Designing a minibinder against an HrcA DNA-binding domain-containing protein

The starting design is an 80-residue minibinder that lays its strands against the target, a winged helix-turn-helix transcription repressor HrcA DNA-binding domain-containing protein from Halobacteriales. All complexes here are computer models, and their binding outcomes are predicted rather than measured.

Target sequence: MVQIDLTTSQEQTLTALVNHHRSADGPVKGQTIADDVDRSLGTVQNQMQSLAQLGLVEGHSGPEGGYVPTEQAYAALGRDPGAETESLTVARDFERLDVTVDGIRFTTVNHPEECRAQLHLQQSVGQFSVGQAVAAGPTPKHNLVVAGTIVAIDDTQNTLILDIAQVEAPVEPPE

Starting binder: RIAAIDQLGDGPGGEFLVLIYGNRLVLAQADPLPDDPDVYRVNIPIFERKGDTYVFARAESFDAENPTEEELEAEAEKYL

Structure prediction before any mutation:
């Protein structure tokens, strides 16, 4: 892992770039970043040149151009780049499926005796059916595996709704 | 003993707090409410250790205005 020491100003600008790029899925205009961090466009452009020299930003020319963060930008911010073929995977019937989970939302307000969770998948949910037992994990930091039963499927949002029964954690928590 | 965030991504559901101590595993997650961006629904599912796994016991929830990670940890710690 490469550590790059950024100034506070550089960190704010790079953070704004990463956040906007993930939402927009394309090059981010310097003016968009300038508005977000409340600095002049010229200042932001100078910072982007410095960040590019550090290997953290790529500039793209032309009317549809802008700035794109590199993989090293995530490391410099202390973020997991989502190396990200490594999002959580799903297992069903003891077989690992070729799908990935990028979000788990716990929705327990209306069901205090049930642990409901929405698993958001990066792929289609069409291979799943209500009633199937699935496990999702391991999570990046704690290696948790969340196991439950599908109680509903929202194919318009690529979401499985689970009734979570248990969580597996590392085999030897200190006991 | 353990209290740290597990992060799956930057979008909805992309992170939650994990607390593990003794025979309890407690998760905490704050989601913004759709009608008020300053108010978050905090969900805290609680699991009890049974052998090699943690089995769901119950869940708590409440709404909070712009909760901090420290505030979420303090609330979730009550259930350890």
């Amino acid at each position: 892992m490469v550590q790059i020491d950024l100034t506070t100003s550089q960190e704010q600008t790079l953070t704004a770039l990463v956040n906007h790029h993930r939402s927009a899925d394309g090059p981010v205009k310097g003016q968009t970043i300038a508005d977000d961090v409340d600095r002049s466009l010229g200042t932001v452009q100078n910072q982007m040149q410095s960040l590019a020299q550090l290997g953290l930003v790529e500039g793209h020319s032309g009317p549809e151009g802008g700035y794109v963060p590199t993989e090293q930008a995530y490391a410099a911010l202390g973020r997991d780049p989502g190396a990200e073929t490594e999002s959580l995977t799903v297992a069903r019937d003891f077989e690992r499926l070729d799908v990935t989970v990028d979000g788990i939302r716990f929705t327990t307000v209306n069901h205090p005796e049930e642990c409901r969770a929405q698993l958001h998948l990066q792929q289609s949910v069409g291979q799943f059916s209500v009633g199937q037992a699935v496990a999702a994990g391991p999570t990046p930091k704690h290696n948790l595996v969340v196991a439950g039963t599908i109680v509903a499927i929202d194919d318009t949002q690529n979401t499985l709704i689970l009734d979570i029964a248990q969580v597996e954690a590392p085999v030897e928590p200190p006991e | 003993r353990i209290a740290a965030i597990d992060q799956l991504g930057d979008g909805p559901g992309g992170e939650f707090l994990v607390l593990i101590y003794g025979n309890r595993l407690v998760l905490a997650q704050a989601d913004p409410l759709p009608d008020d961006p300053d108010v978050y629904r905090v969900n805290i599912p609680i699991f009890e250790r049974k052998g090699d796994t943690y089995v769901f016991a119950r869940a708590e929830s409440f709404d909070a205005e712009n909760p901090t990670e420290e505030e979420l940890e303090a609330e979730a710690e009550k259930y350890l």

The binder's fifth strand forms backbone hydrogen bonds from Y54, F56 and A59 to target V167, A165 and P112. Binder F16, L27, Q29, N43 and P45 gather around target F106. In the first strand, binder D6 hydrogen-bonds to the target's T139–H142 loop, while nearby binder L8 rests against target L88, G103, I104 and T139.

Mutations always refer to the binder. Each candidate is made from and compared with the reference, the best design so far.

1. Problem: What does E60D do in the fifth strand? Solution: The modelled interaction is essentially unchanged, so the starting design remains the reference. E60 has no lasting partner, and the shorter aspartate only grazes target T108, leaving little to gain or lose.

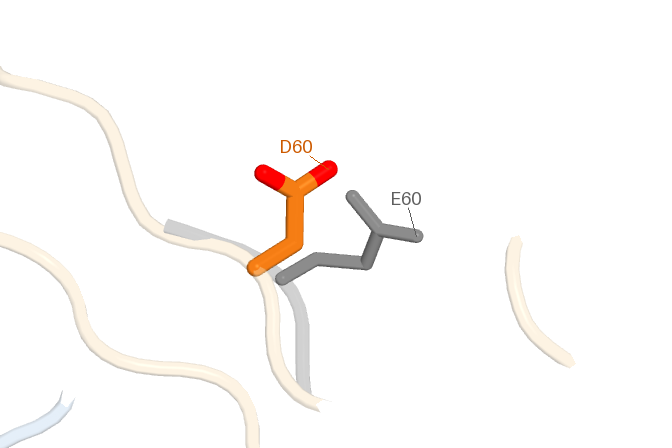
E60D, with no target residue near enough to draw; close-ups show old side chains in gray, new ones in orange and target residues in blue. Throughout, dashed lines are the polar contacts of just the one model drawn; the discussion ignores those that don't recur across predictions.

2. Problem: How does A4Y+D6Y+L8P+S61E fare? Solution: The modelled interaction weakens, and the candidate is dropped. Y6 loses the hydrogen bonds D6 makes to target T139, K141 and H142, and P8 gives up leucine's packing around target L88 and I104. These losses probably outweigh Y4's backbone bond to target H142 and E61's contact with target T108, though no mutation is tested separately.

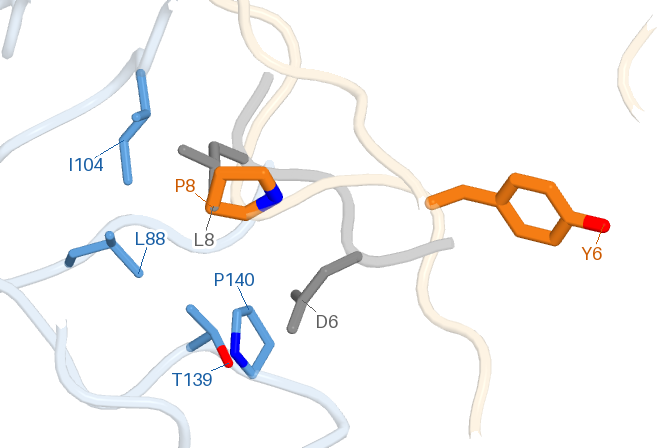
L8P and D6Y with target L88, I104, T139 and P140, the old binder overlaid on the new pose.

3. Problem: What follows from the loop mutation Q7Y? Solution: Predicted binding stays level, and Q7 is retained. Glutamine and tyrosine both merely brush target P140, so the ring appears to find no useful surface here.

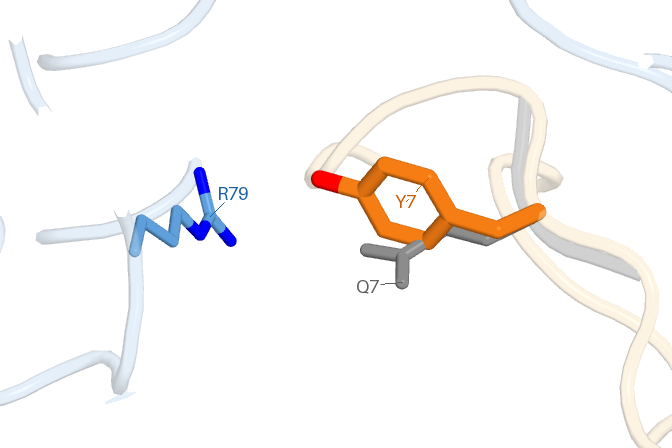
Q7Y with target R79, the old binder overlaid on the new pose.

4. Problem: What is the effect of E70S in the binder's helix? Solution: The modelled interaction gets stronger, and this candidate becomes the reference. E70 has no stable contact, whereas S70 hydrogen-bonds to target D5 through both backbone and side chain. A small, neutral hydroxyl plausibly approaches this aspartate more easily than another negative charge can. Distant contacts change too, with binder Q7 now meeting target P140 and binder L8 reaching target V146.

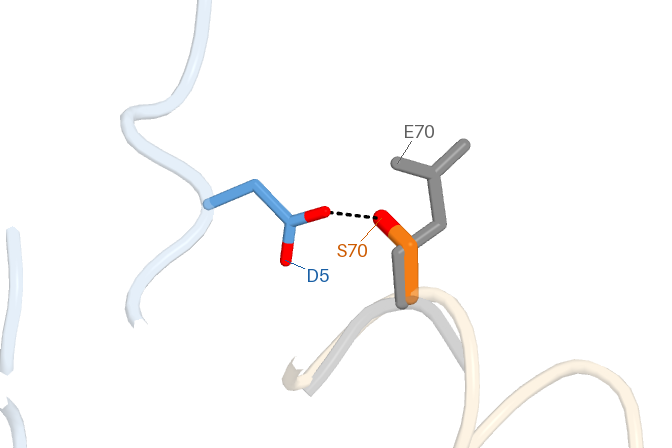
E70S with target D5, the old binder overlaid on the new pose.

5. Problem: How does E15H+F56V+A59V+N66Q compare? Solution: There is no appreciable change in the modelled interaction, and the reference stands. H15 loses the salt bridge to target R79, Q66 loses hydrogen bonds to target T8 and S9, and V56 no longer covers target E113–C115. However, both valines preserve the fifth strand's backbone bonds, and V59 picks up target C115, which may cushion the losses.

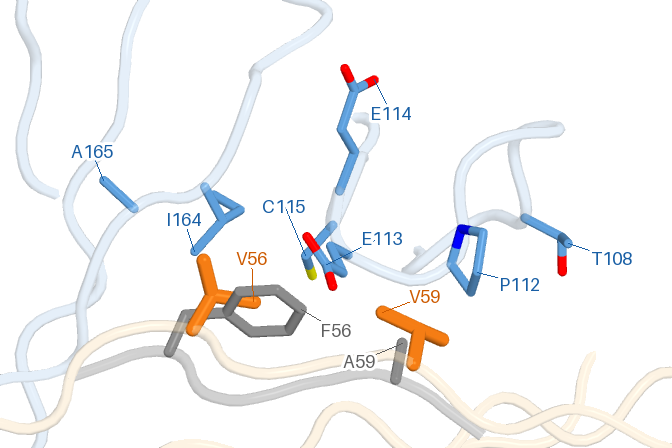
F56V and A59V with target T108, P112–C115, I164 and A165.

6. Problem: What happens with E15A alone? Solution: The modelled interaction holds steady, so E15 stays. This loop glutamate hydrogen-bonds to target T15 and pairs with target R79, but also lies near the negative target E11. Alanine removes attraction and repulsion together, and the two may roughly cancel.

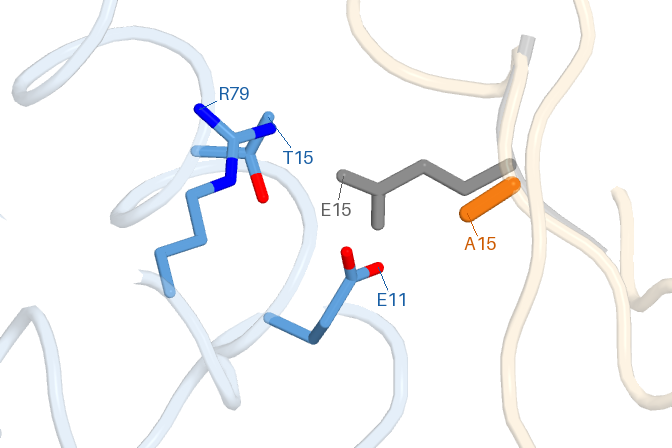
E15A with target E11, T15 and R79.

7. Problem: What does E15Q do at the same site? Solution: Predicted binding is again similar, and the mutation is not kept. Glutamine preserves the hydrogen bond to target T15 and lies against target E11 without a charge conflict, but forfeits the salt bridge to target R79. Position 15 seems to tolerate quite different side chains.

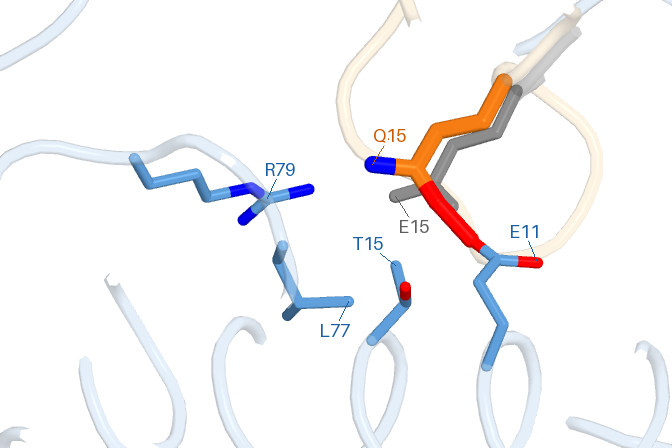
E15Q with target E11, T15, L77 and R79.

8. Problem: How does L25V in the third strand fare? Solution: It leaves the modelled interaction about where it was, and the reference is unchanged. Leucine rests on target V167, while the shorter valine only skims target A169. Either that packing matters little or changes elsewhere compensate, such as binder V18 meeting target H142.

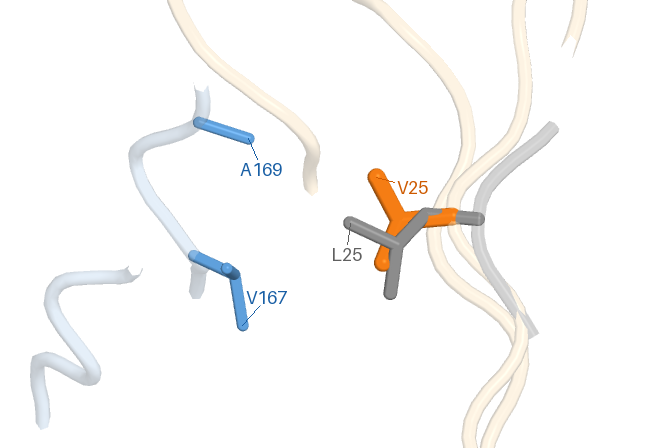
L25V with target V167 and A169.

9. Problem: What comes of Q7D+Q29D+V55N+S70R? Solution: The modelled interaction gets weaker, and the set is discarded. D29 and R70 form salt bridges with target R105 and D5, respectively. Yet D29 lacks glutamine's bond to the backbone of target I104, and D7 loses the hydrogen bond to target R79. Position 55 remains peripheral. The new charge pairs apparently fail to repay the losses, although the cost cannot be assigned to one mutation.

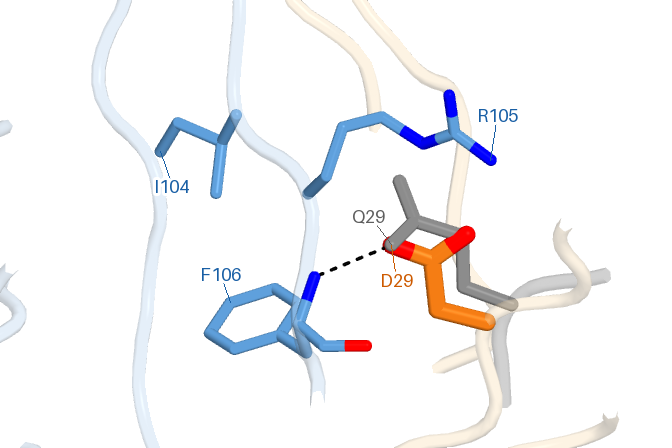
Q29D with target I104, R105 and F106.

10. Problem: What does N43I do in the fourth strand? Solution: Little changes in predicted binding, so N43 remains. Asparagine hydrogen-bonds to target T108 and the backbone of target F106. Isoleucine cannot make those side-chain bonds but fits against target F106, T107 and T108, suggesting that packing can substitute for them.

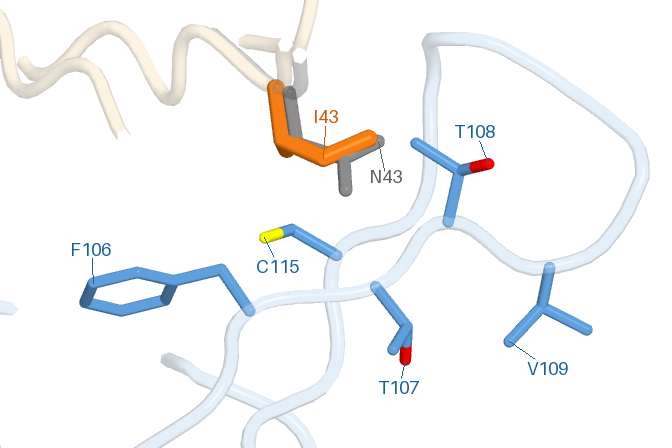
N43I with target F106–V109 and C115.

11. Problem: How does A4Y+Q7E+E15S+S70H compare? Solution: A weaker modelled interaction rules it out. Y4 loses alanine's close fit against target K141 and H142, and binder D6 loses its bonds to their backbone, perhaps because the ring crowds this region. E7 and S15 both give up links to target R79, while H70 keeps only the backbone bond to target D5. Several of these changes could contribute.

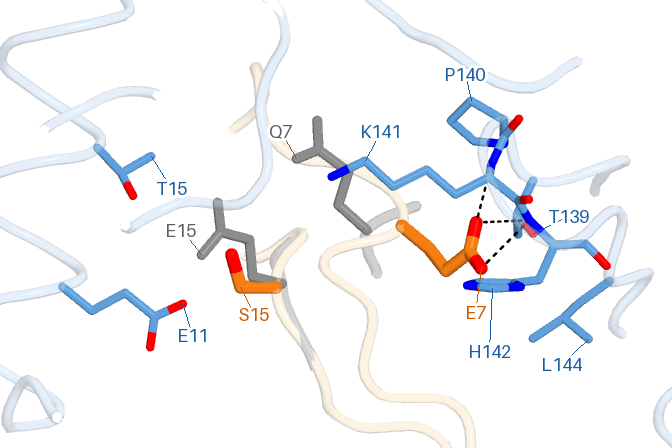
Q7E and E15S with target E11, T15, T139–H142 and L144.

12. Problem: What is the result of I2S+N43K+F56W+N66T? Solution: The modelled interaction weakens, and the reference stays. The binder shifts, with S2 leaving target H142 and T66 leaving target T7–S9. K43 brings a positive charge near target R105, and W56 loses the backbone pairing with target A165. Repulsion and disturbed strand pairing are both plausible causes, but this candidate cannot separate them from the other losses.

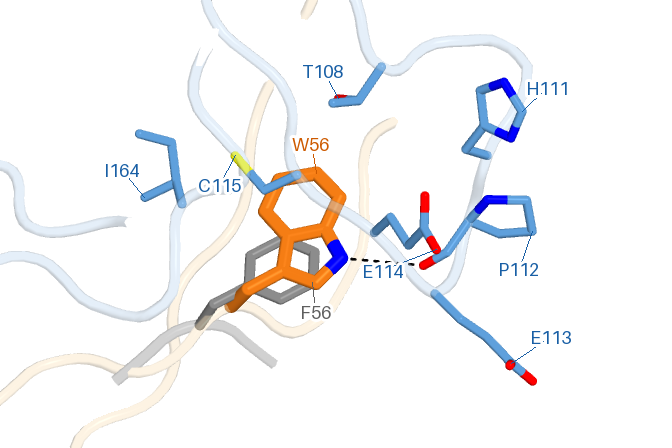
F56W with target T108, H111–C115 and I164.

13. Problem: What happens with Q7Y+Q29D+P67F+S70K? Solution: Predicted binding declines, so none is carried forward. F67 loses proline's backbone bonds to target T8, and K70 makes no lasting contact with target D5 despite its opposite charge. D29 keeps only a bond to the backbone of target F106, and Y7 lacks the bond to target R79. Since Q7Y alone is neutral in the starting design, the other mutations are likelier causes.

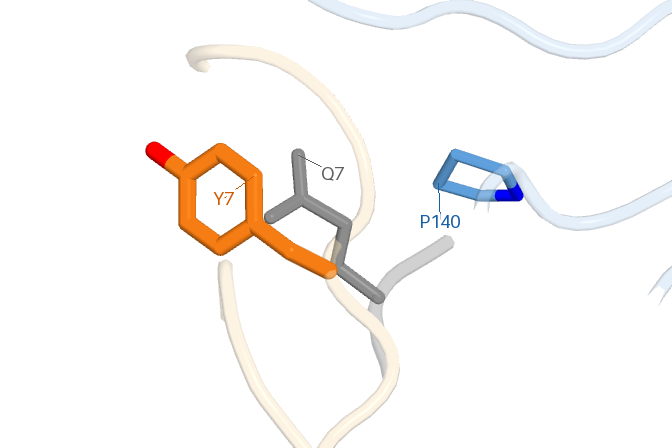
Q7Y with target P140, the old binder overlaid on the new pose.

14. Problem: What is the effect of Y40H in the fourth strand? Solution: The modelled interaction becomes weaker, and Y40 is kept. Tyrosine lies against target T8 and hydrogen-bonds to target R39. Histidine sustains neither contact, and the binder changes position. The smaller ring probably lacks the reach to serve both partners.

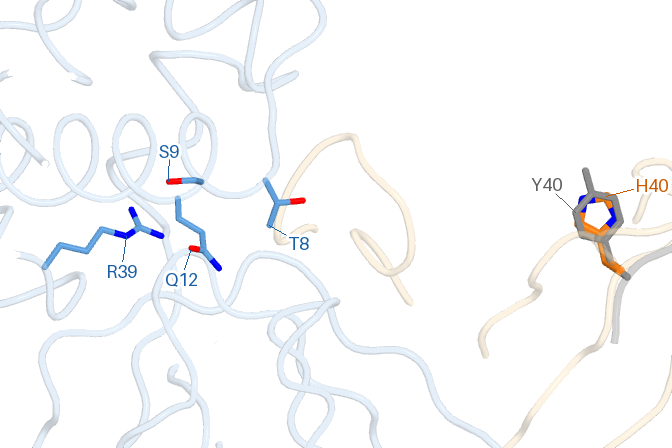
Y40H with target T8, S9, Q12 and R39.

15. Problem: How does Y40Q fare? Solution: It also weakens the modelled interaction and is set aside. Glutamine only grazes target T8 and Q12, and target R39 loses its hydrogen bonds to both binder position 40 and the backbone of binder P37. Together, the two replacements suggest that polarity is insufficient here without tyrosine's long, rigid shape.

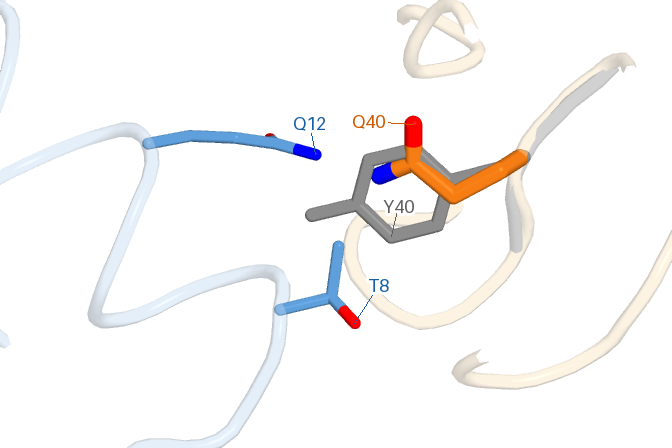
Y40Q with target T8 and Q12, the old binder overlaid on the new pose.

16. Problem: What follows from Q7K+L8V+Q29R+E69Y? Solution: The modelled interaction is weaker, leaving the reference in place. K7 sits near target R79 and R29 near target R105, each replacing glutamine's hydrogen bonding with a meeting of positive charges. V8 no longer reaches target T139 or V146. Y69 removes a like-charge pairing with target D5 and hydrogen-bonds to target E11, but apparently cannot offset the rest.

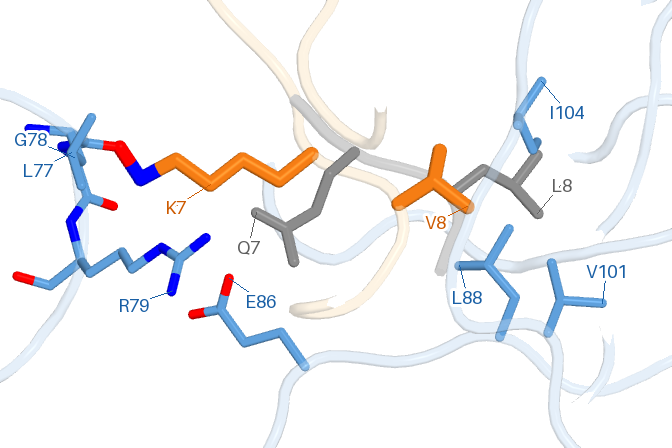
L8V and Q7K with target L77–R79, E86, L88, V101 and I104.

17. Problem: What comes of I5R+Q7Y+P12Y+I20W? Solution: The modelled interaction strengthens, and all four join E70S in the reference. In the second strand, I20 hardly reaches target A169, whereas W20 spreads across target L144, A169, E172 and P173. R5 gains packing against target L77, Y7 lies against target R79 and P140, and Y12 makes only glancing contacts. Tryptophan's broad ring on a largely nonpolar patch is an attractive explanation, but no candidate isolates it.

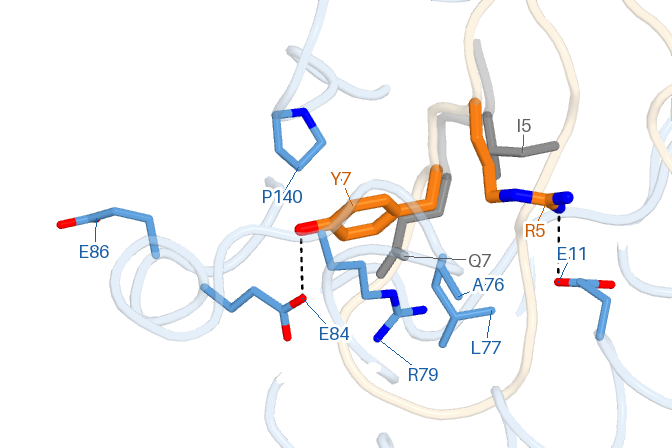
Q7Y and I5R with target E11, A76, L77, R79, E84, E86 and P140.

18. Problem: How does I2Y+D6E+N43D+T53V compare? Solution: The modelled interaction gets stronger, making this the reference. In the first strand, Y2 keeps isoleucine's contacts while adding a hydrogen bond to target H142 and packing against target P173. E6 preserves aspartate's bonds to the target's T139–H142 loop. D43 bonds to the target backbone at T108 instead of F106, and V53 rests on target Q166 as threonine does. The added contacts may explain the gain, but the credit belongs to the set.

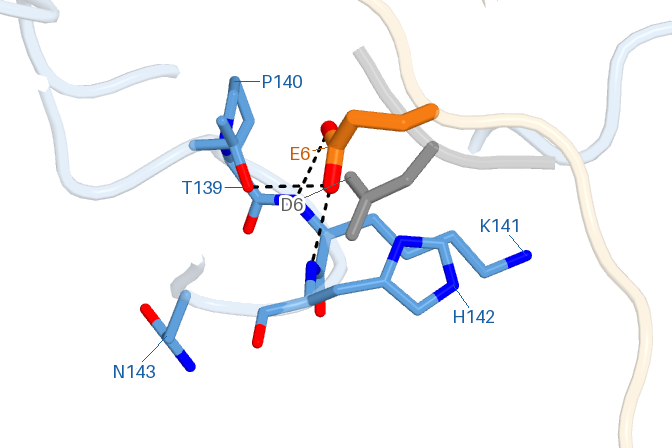
D6E with target T139–N143.

The best design overall is candidate 18, carrying I2Y+I5R+D6E+Q7Y+P12Y+I20W+N43D+T53V+E70S. Its modelled interaction is far stronger than the starting design's, and its interface is predicted with confidence.

Final binder: RYAAREYLGDGYGGEFLVLWYGNRLVLAQADPLPDDPDVYRVDIPIFERKGDVYVFARAESFDAENPTESELEAEAEKYL

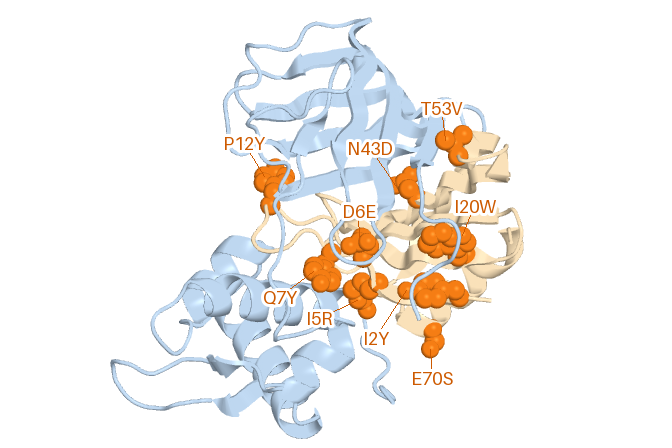
The whole final complex, with the target pale blue, the binder pale orange and side chains that differ from the start as orange spheres.

What does this target want from a binder? The predictions favor a small hydrogen-bonding serine at binder position 70, facing target D5, and tyrosine at binder position 40, spanning target T8 and R39. Single mutations support both choices.

The favored designs also keep the fifth strand's backbone pairing, nonpolar binder F16, L27 and P45 around target F106, and neutral binder Q29 bonding to the backbone there. They have an acid at binder position 6 for the target's T139–H142 loop, and leucine at binder position 8 for target L88 and I104. Large aromatics at binder positions 2 and 20 cover target H142 and the target's C-terminal tail, and binder R5 ends up paired with target E11. These preferences are less certain, because they rest on contacts and combined mutations. Binder positions 15, 25, 43 and 60 tolerate the single replacements tried.

The predictions argue against histidine or glutamine at binder position 40. More tentatively, they disfavor positive charges beside target R79 or R105, tyrosine at binder position 6, proline or valine at binder position 8, and giving up established hydrogen bonds in exchange for salt bridges.